# Antibody edits at a helix and hairpin surface of an ArsR-type protein

The binder, an antibody Fv, covered two helical segments, the loop between them and a β-hairpin of a bacterial HTH ArsR-type domain-containing protein. All structures and binding outcomes were predicted by computation, and none was measured.

Target: MPELDPIIHAPNRLRICAMLATSAELDFRLLKAQLDVSDSVLSKQLKALEDANYIEAKKRSYNGRPRTWVSLTDLGQLAFNNHVAALKSIINND

Starting Fv: VH: EVQLAESGGGLVQPGGSLRLSCAASGFTFSDYIMHWVRQVTGNGLEWVSTITPEGETFYSDSVKGRFTVSRENAKNALFLQINGLRAGDTAVYYCARSDDYFDFAMALWGRGTLVTVSS VL: DIQMTQSPSSLSASLGDRVTITCRASQTVHSIFNWYQQKPGKAPKLLIYGAIFRQIGVPSRFSGSGSGTDFTLTISSLQPEDFATYYCQQLDDSNKYTFGQGTRLEIK

Folding the sequences together gives this model.
């Protein structure tokens, strides 16, 4: 029986996971703009997801400049899918 | 006053060479990533080459081995040496400036210089 | 290499219309995605960088959206100065830029 994930169920962390499940990788600035939150708020949300091993950072180089991108780990994707199943069970009255 | 101005275009025969120049003014040239982009009349844009402030270079596959991008930061100048010219290289050549703050987008462009390759 | 395909290739629209131009990438784009406007005889002008951010001086009727492989430029209420050709662009992690083929927007 899938259960709600207390780390993912927070509104901003749920939105982060949903965005990452759809877009594969996103950077800090794009996440901040889409969530309409402060740097501090976003950093705390990402820290919580990272501490749970649900997200990871990747570095890519563009014109000799490093950029850091965030993506779901395999564990994070599985946890998100399980959380979505739990939400659907609640909404569908089981 | 911030601007880019290309020069050095002209008529050349197949197999010939030209050296294109781009003069920058109104900004600290040595801080910026610079590009060459070309456009055949009536057609779309094609990226040609990029050079970083540190001198690292990148080329499209269509020009690699024939074109050489360079810069002289002390002179605020960008160059493109174009060799082995073919009919398909006929285009307006633009220089452009980018940086990482704007997702490496080309926010400043010159007016272009025409290169015509004819038999 | 990543191919960028714009839809439509051209369209006619009336003043005040809402216009949508799409760009589809052959592989996932990692959010280094930009939109340009070009008028005849002029150099391109940056409109949108990072898929969603308007460049300074670009009217609020222009907006960008999308991620991954599907990106959209929207003009909410078409003005006379918006008749131009529009190009999408991406930069990949092999340091190659690719432009879409362009969408010509004409007066109906």

HC and LC mark heavy- and light-chain residues, numbered sequentially along each chain; unprefixed residues are the target's. Each trial edited the reference, the best design up to that point.

## The helical face

Trial 1 introduced LC Ser31Asn in CDR-L1. The starting design had no reliable pose, so the serine had no assignable contacts. It would seem that the edit left predicted affinity higher, and it became part of the reference. LC Asn31 rested against Leu30, although that contact alone hardly explained the gain.

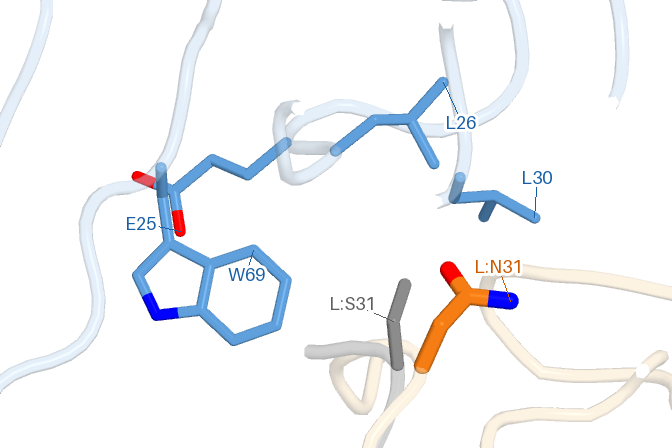
LC Ser31Asn near Glu25, Leu26, Leu30 and Trp69, with the old side chain gray, the new one orange and target residues blue. In every panel, a dashed line is a polar contact in that particular model; the text counts only contacts that most of the models share.

## CDR-H3 and the arginine patch

Trial 2 combined HC Glu56Arg + HC Tyr101Asp. The glutamate had grazed Gly64, and the tyrosine had a backbone hydrogen bond with Arg29. The pair appeared detrimental to predicted binding and was dropped. HC Arg56 only brushed the hairpin, while HC Asp101 formed a salt bridge with Arg29. The pose shifted and HC Asp100 took up arginine contacts as HC Asp103 lost its own, suggesting that charge pairs were mostly redistributed.

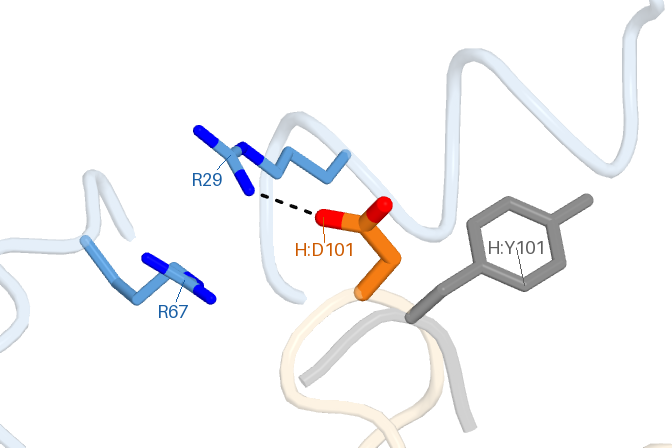
HC Tyr101Asp with Arg29 and Arg67, the old binder laid onto the new pose.

Trial 3 tested HC Asp103Ser + LC Leu91Ile. The aspartate had formed salt bridges with Arg29 and Arg67, despite lying near the like-charged Asp27; the leucine had packed against Tyr62. The outcome was a destabilized complex in the model. Both replacements barely reached the target and the binder moved, plausibly because charge pairing and packing weakened together.

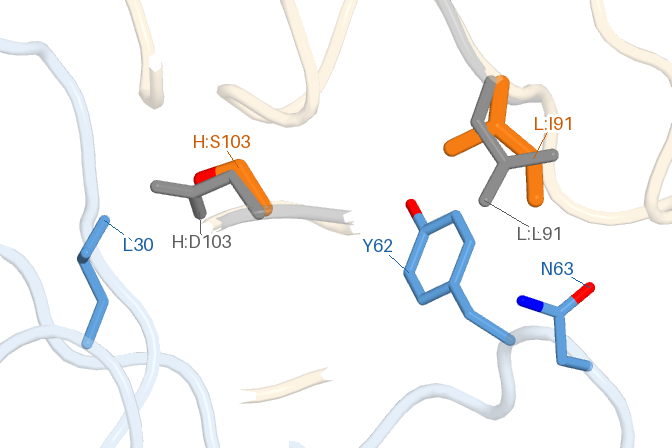
HC Asp103Ser + LC Leu91Ile with Leu30, Tyr62 and Asn63, the old binder laid onto the new pose.

Trial 4 made HC Asp103Tyr + LC His30Arg + LC Asp93Tyr + LC Asn95Val, replacing the same aspartate and three hydrogen-bonding residues. LC His30 had bonded to Glu25 and Tyr62, LC Asp93 to Tyr62, and LC Asn95 to Asn63; LC Asp93 also paired with Arg60. Predicted affinity declined steeply from the reference. No credible pose remained, perhaps because two acids facing arginines were removed at once.

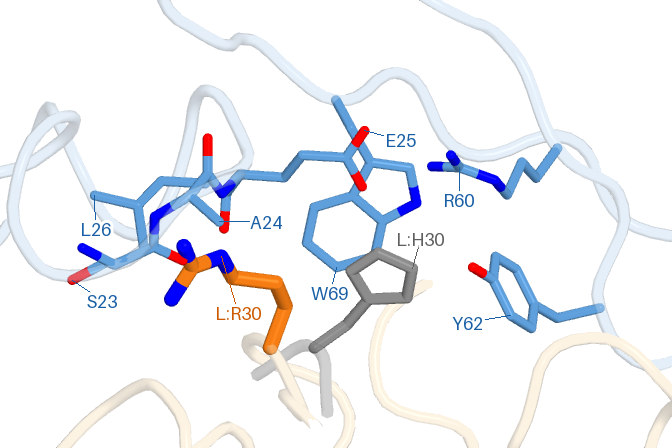
LC His30Arg near Glu25, Arg60, Tyr62 and Trp69, the variant laid onto the earlier pose.

Trial 5 examined HC Asp103Ile + LC Ile32Trp + LC Ile52Phe + LC Asp92Ser. Besides the arginine-binding aspartate, these replaced LC Ile32 on Tyr62 and Trp69, LC Ile52 on Leu30 and Gln34, and LC Asp92, which skimmed Tyr62. Modelled binding was greatly diminished. The pose became indeterminate; lost charge and crowding by larger rings were both possible causes.

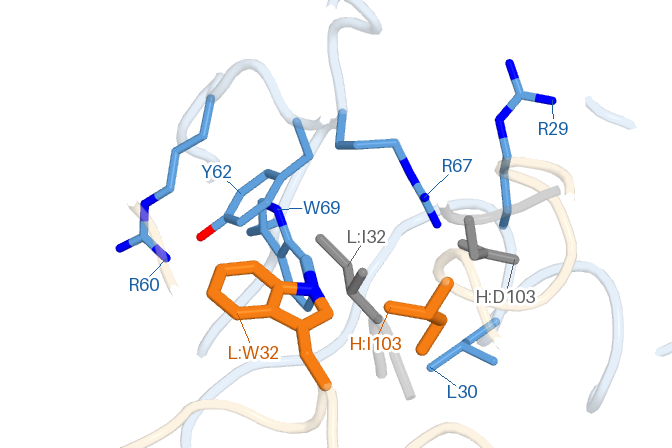
LC Ile32Trp + HC Asp103Ile near Arg29, Leu30, Tyr62, Arg67 and Trp69.

Trial 6 comprised HC Glu54Asp + HC Asp103Trp + LC Ile32Phe + LC Asp93Gly. The three original acids had together paired with Arg29, Arg60, Arg65 and Arg67, and the isoleucine had lain against Tyr62 and Trp69. This binder was predicted to engage the target far less tightly than the reference. Again no pose was dependable. Trials 4 to 6 all put a bulky, uncharged residue at HC 103, a likely liability, though never an isolated one.

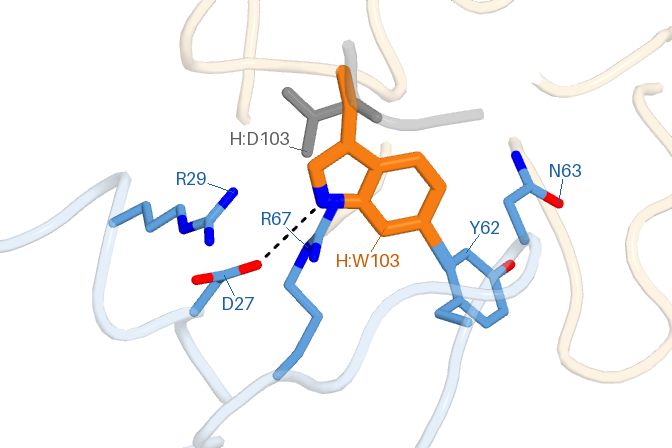
HC Asp103Trp near Asp27, Arg29, Tyr62, Asn63 and Arg67.

## The hairpin and its aromatic flank

Trial 7 joined HC Tyr101Asp + LC Ile52Arg + LC Asp93Glu + LC Asn95Asp. The outgoing residues had contacted, respectively, Arg29, Leu30 and Gln34, Arg60 and Tyr62, and Tyr62 and Asn63. The set seemed to raise predicted affinity, and all four edits were carried forward. HC Asp101 paired with Arg29, LC Arg52 hydrogen-bonded to Thr22, LC Glu93 kept the Arg60 salt bridge, and LC Asp95 kept the bonds to Asn63. Added negative charge may have suited this basic surface, although HC Asp103 lost its salt bridges. HC Tyr101Asp had also featured in trial 2, so its own effect remained unclear.

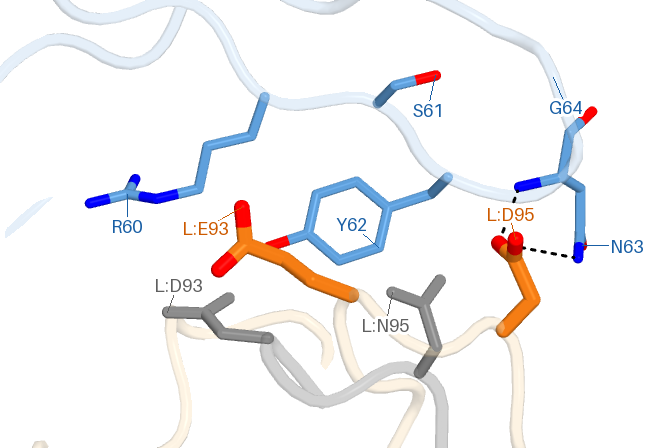
LC Asp93Glu + LC Asn95Asp beside the hairpin from Arg60 to Gly64.

Trial 8 introduced HC Thr50Ser + HC Phe104Tyr + LC Tyr97Arg. The threonine had scarcely touched Asn63, the phenylalanine had packed against Tyr62, Arg65 and Arg67, and the tyrosine had both packed against and hydrogen-bonded to Asn63. The combination appeared beneficial to computed binding and was retained. HC Tyr104 hydrogen-bonded to Asp27 and Arg67 while packing on Tyr62 and Trp69, so its hydroxyl probably suited this partly polar site. LC Arg97 kept a bond to Asn63, HC Ser50 made no lasting contact, and HC Asp101 exchanged its Arg29 salt bridge for packing on Ala33.

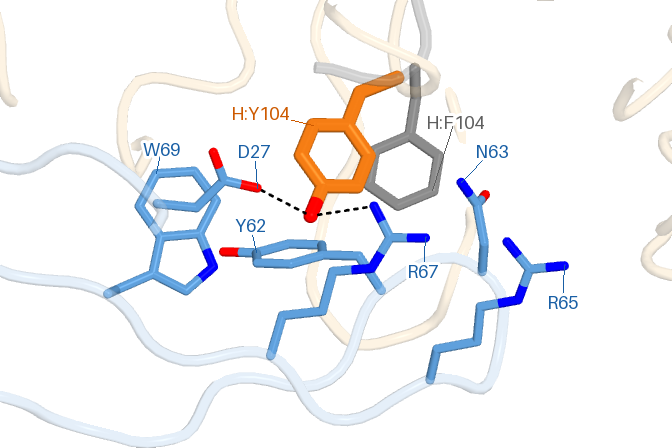
HC Phe104Tyr among Asp27, Tyr62, Arg67 and Trp69.

Trial 9 tested LC His30Ile alone, at a histidine then hydrogen-bonded to Glu25 and Arg60. The edit was predicted to destabilize the complex and was not kept. Isoleucine packed against Arg60 and Trp69 but could form neither bond, and HC Tyr104 lost contact with Arg67. Nonpolar packing apparently did not replace histidine's polar contacts.

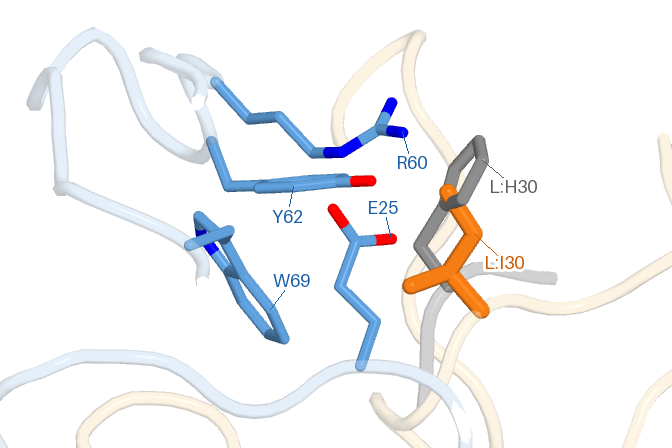
LC His30Ile near Glu25, Arg60, Tyr62 and Trp69.

## The hairpin tip and neighboring arginines

Trial 10 paired HC Phe58Leu + LC Asp95Leu. Both original residues had packed on Asn63, and the aspartate had also hydrogen-bonded to the backbone of Asn63 and Gly64. Computed affinity fell far below that of the reference. No reliable pose emerged. Like valine in trial 4, leucine at LC 95 had no side-chain group to bond with the turn, which may have contributed.

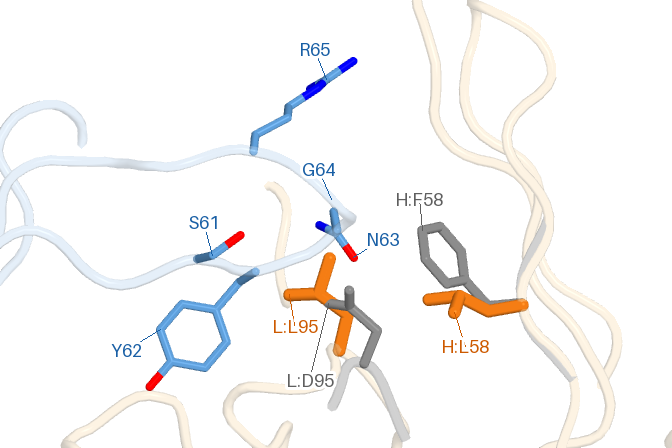
LC Asp95Leu + HC Phe58Leu near Tyr62, Asn63 and Gly64, the variant laid onto the earlier pose.

Trial 11 examined HC Thr52Asn + HC Asp103Glu. The threonine had only brushed Asn63, and the aspartate was again paired with Arg29 and Arg67. Predicted binding was enhanced, and both edits entered the reference. HC Asn52 hydrogen-bonded to the Asn63 backbone, and the longer HC Glu103 reached Arg65 as well as the other two arginines. These gains evidently outweighed its proximity to Asp27 and the loss of contact between HC Tyr104 and Arg67.

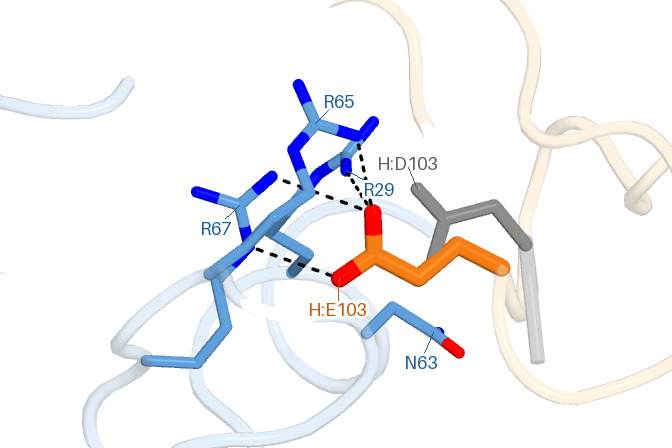
HC Asp103Glu with Arg29, Asn63, Arg65 and Arg67.

Trial 12 made HC Pro53Glu + HC Glu103Gln + LC Arg97Tyr. The proline had rested on Arg65, the glutamate had bridged three arginines, and the arginine had bonded to Asn63. The variant was modelled as engaging the target much less tightly. HC Glu53 gained a salt bridge to Arg65 and LC Tyr97 still bonded to Asn63, but HC Gln103 lay against Leu30 and Trp69, and HC Tyr104 left Asp27. Glutamine is about as long as glutamate, so the missing charge was a likely factor.

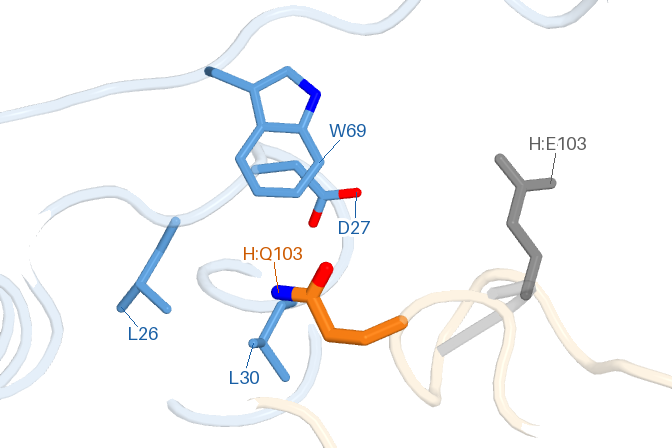
HC Glu103Gln near Leu26, Asp27, Leu30 and Trp69, the old binder laid onto the new pose.

## Light-chain contacts with the helix and hairpin

Trial 13 combined HC Asp100Thr + LC Asn31Ser + LC Phe53Gly + LC Leu91Phe. In order, the old residues had grazed Arg29, bonded to the Glu25 backbone, covered Leu26, Leu30 and Gln34, and packed on Tyr62. The edits seemed to leave predicted affinity far lower. HC Thr100 made a backbone hydrogen bond with Arg29 and LC Phe91 packed on Tyr62 and Asn63, but LC Ser31 lost the Glu25 bond and LC Gly53 made no steady contact. Uncovering the leucines and reversing trial 1 probably both mattered.

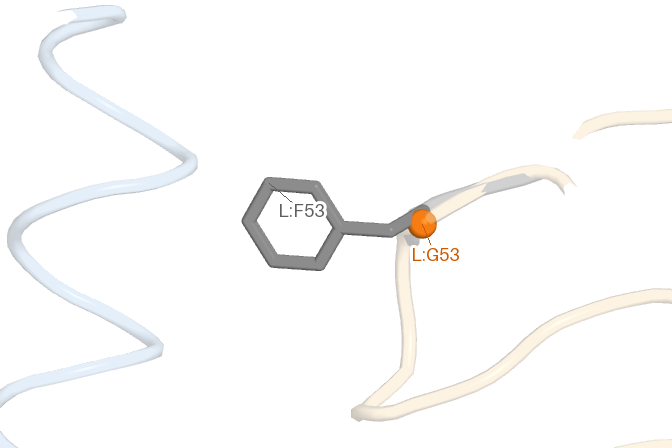
LC Phe53Gly, the old binder laid onto the new pose, with no target residue close enough to be drawn.

Trial 14 introduced only LC Arg97Met, replacing a hydrogen-bond partner of Asn63. It appeared highly detrimental to predicted binding. Methionine made no stable contact, and CDR-H3 rearranged its contacts, with HC Phe102 leaving Leu30 and HC Glu103 leaving Arg29. Tyrosine had made a bond to Asn63 too, yet both designs compared directly across that exchange favored the one with arginine, hinting at a role beyond one hydrogen bond.

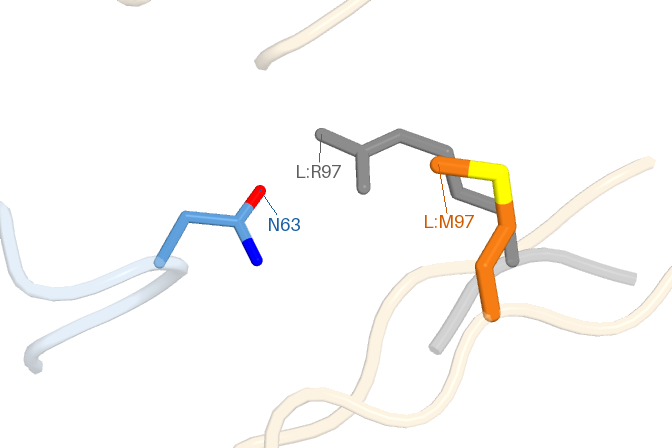
LC Arg97Met beside Asn63.

## CDR-H3 between the helix and hairpin

Trial 15 tested HC Ile33Val + HC Tyr104Met + LC Ile32Leu. HC Ile33 had packed on Asn63; the other two had packed on Tyr62 and Trp69, with the tyrosine also bonding to Asp27. The computed outcome was a strongly destabilized complex. Valine and leucine preserved their predecessors' contacts, whereas methionine merely skimmed the hairpin. Loss of the ring and its hydroxyl was therefore the likeliest cause.

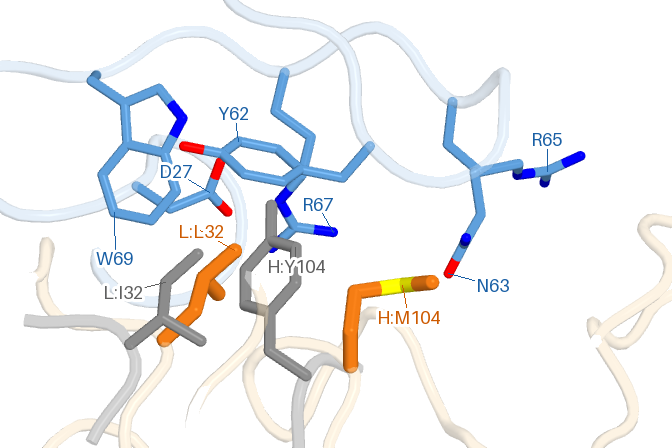
HC Tyr104Met + LC Ile32Leu near Asp27, Tyr62, Arg67 and Trp69.

Trial 16 paired HC Glu103Asp + LC Asp95Gln. The glutamate had engaged Arg29, Arg65 and Arg67, and the aspartate had contacted Tyr62 and Asn63. Predicted affinity declined from the reference. HC Asp103 kept all three salt bridges and LC Gln95 bonded to the backbone of Ser61 and Asn63, so the contacts offered no clear explanation.

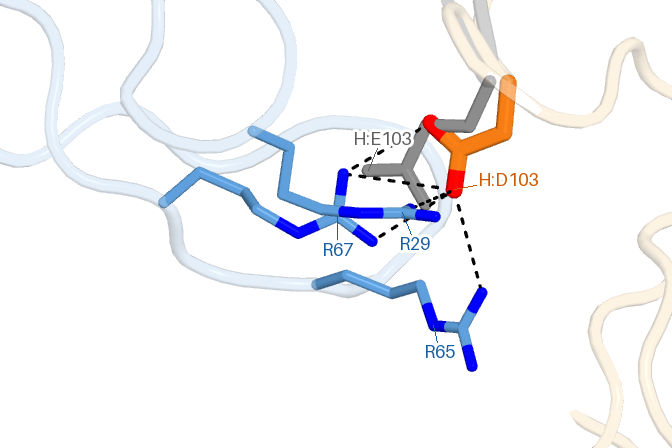
HC Glu103Asp with Arg29, Arg65 and Arg67.

Trial 17 examined HC Pro53Val + HC Glu103Asp, at two residues that had both contacted Arg65. Modelled binding was diminished. Valine barely reached Arg65, the aspartate paired only with Arg29 and Arg67, and HC Glu54 also lost its Arg65 salt bridge. A looser hold on that arginine plausibly accounted for the decline.

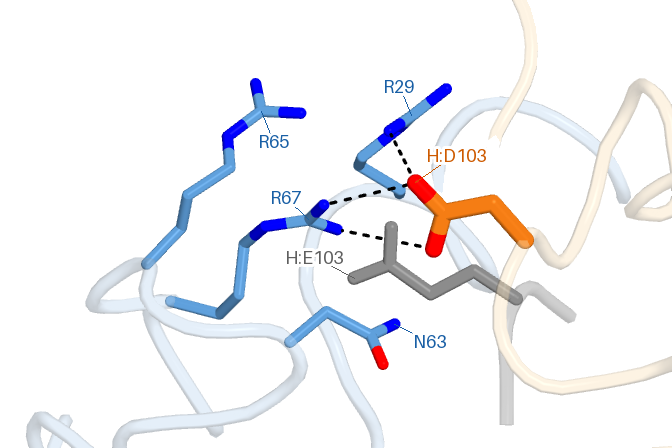
HC Pro53Val + HC Glu103Asp, shown at HC 103 with Arg29, Asn63, Arg65 and Arg67.

## The interface as a whole

The best design was that of trial 11, which accumulated the edits of trials 1, 7, 8 and 11. It was predicted to bind far better than the starting Fv, with moderate confidence in its interface.

Final Fv: VH: EVQLAESGGGLVQPGGSLRLSCAASGFTFSDYIMHWVRQVTGNGLEWVSSINPEGETFYSDSVKGRFTVSRENAKNALFLQINGLRAGDTAVYYCARSDDDFEYAMALWGRGTLVTVSS VL: DIQMTQSPSSLSASLGDRVTITCRASQTVHNIFNWYQQKPGKAPKLLIYGARFRQIGVPSRFSGSGSGTDFTLTISSLQPEDFATYYCQQLDESDKRTFGQGTRLEIK

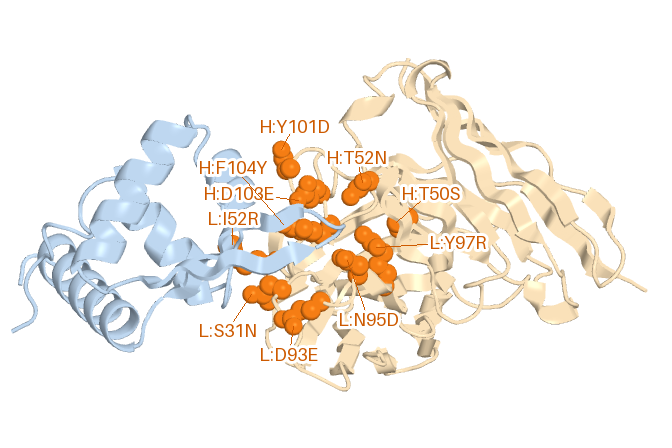
The final complex, with the target pale blue, the binder pale orange and side chains that differ from the start as orange spheres.

The predictions favored acids facing the target's arginines: glutamate at HC 103 for Arg29, Arg65 and Arg67, at HC 54 for Arg65, and at LC 93 for Arg60. At the Asn63 turn they favored hydrogen-bonding side chains, namely HC Asn52, LC Asp95 and LC Arg97. Aromatic and aliphatic residues supplied the packing, with HC Tyr104 and LC Ile32 on Tyr62 and Trp69, and LC Phe53 and HC Phe102 on Leu30. Near Glu25 and Arg60, the polar LC Asn31 and LC His30 were preferred.

The predictions argued against uncharged residues at HC 103, nonpolar ones at LC 30, 95 and 97, and removal of the rings at HC 104 and LC 53. Only the edits at LC 30, 31 and 97 were tested singly, so the other preferences remained inferences from combined edits.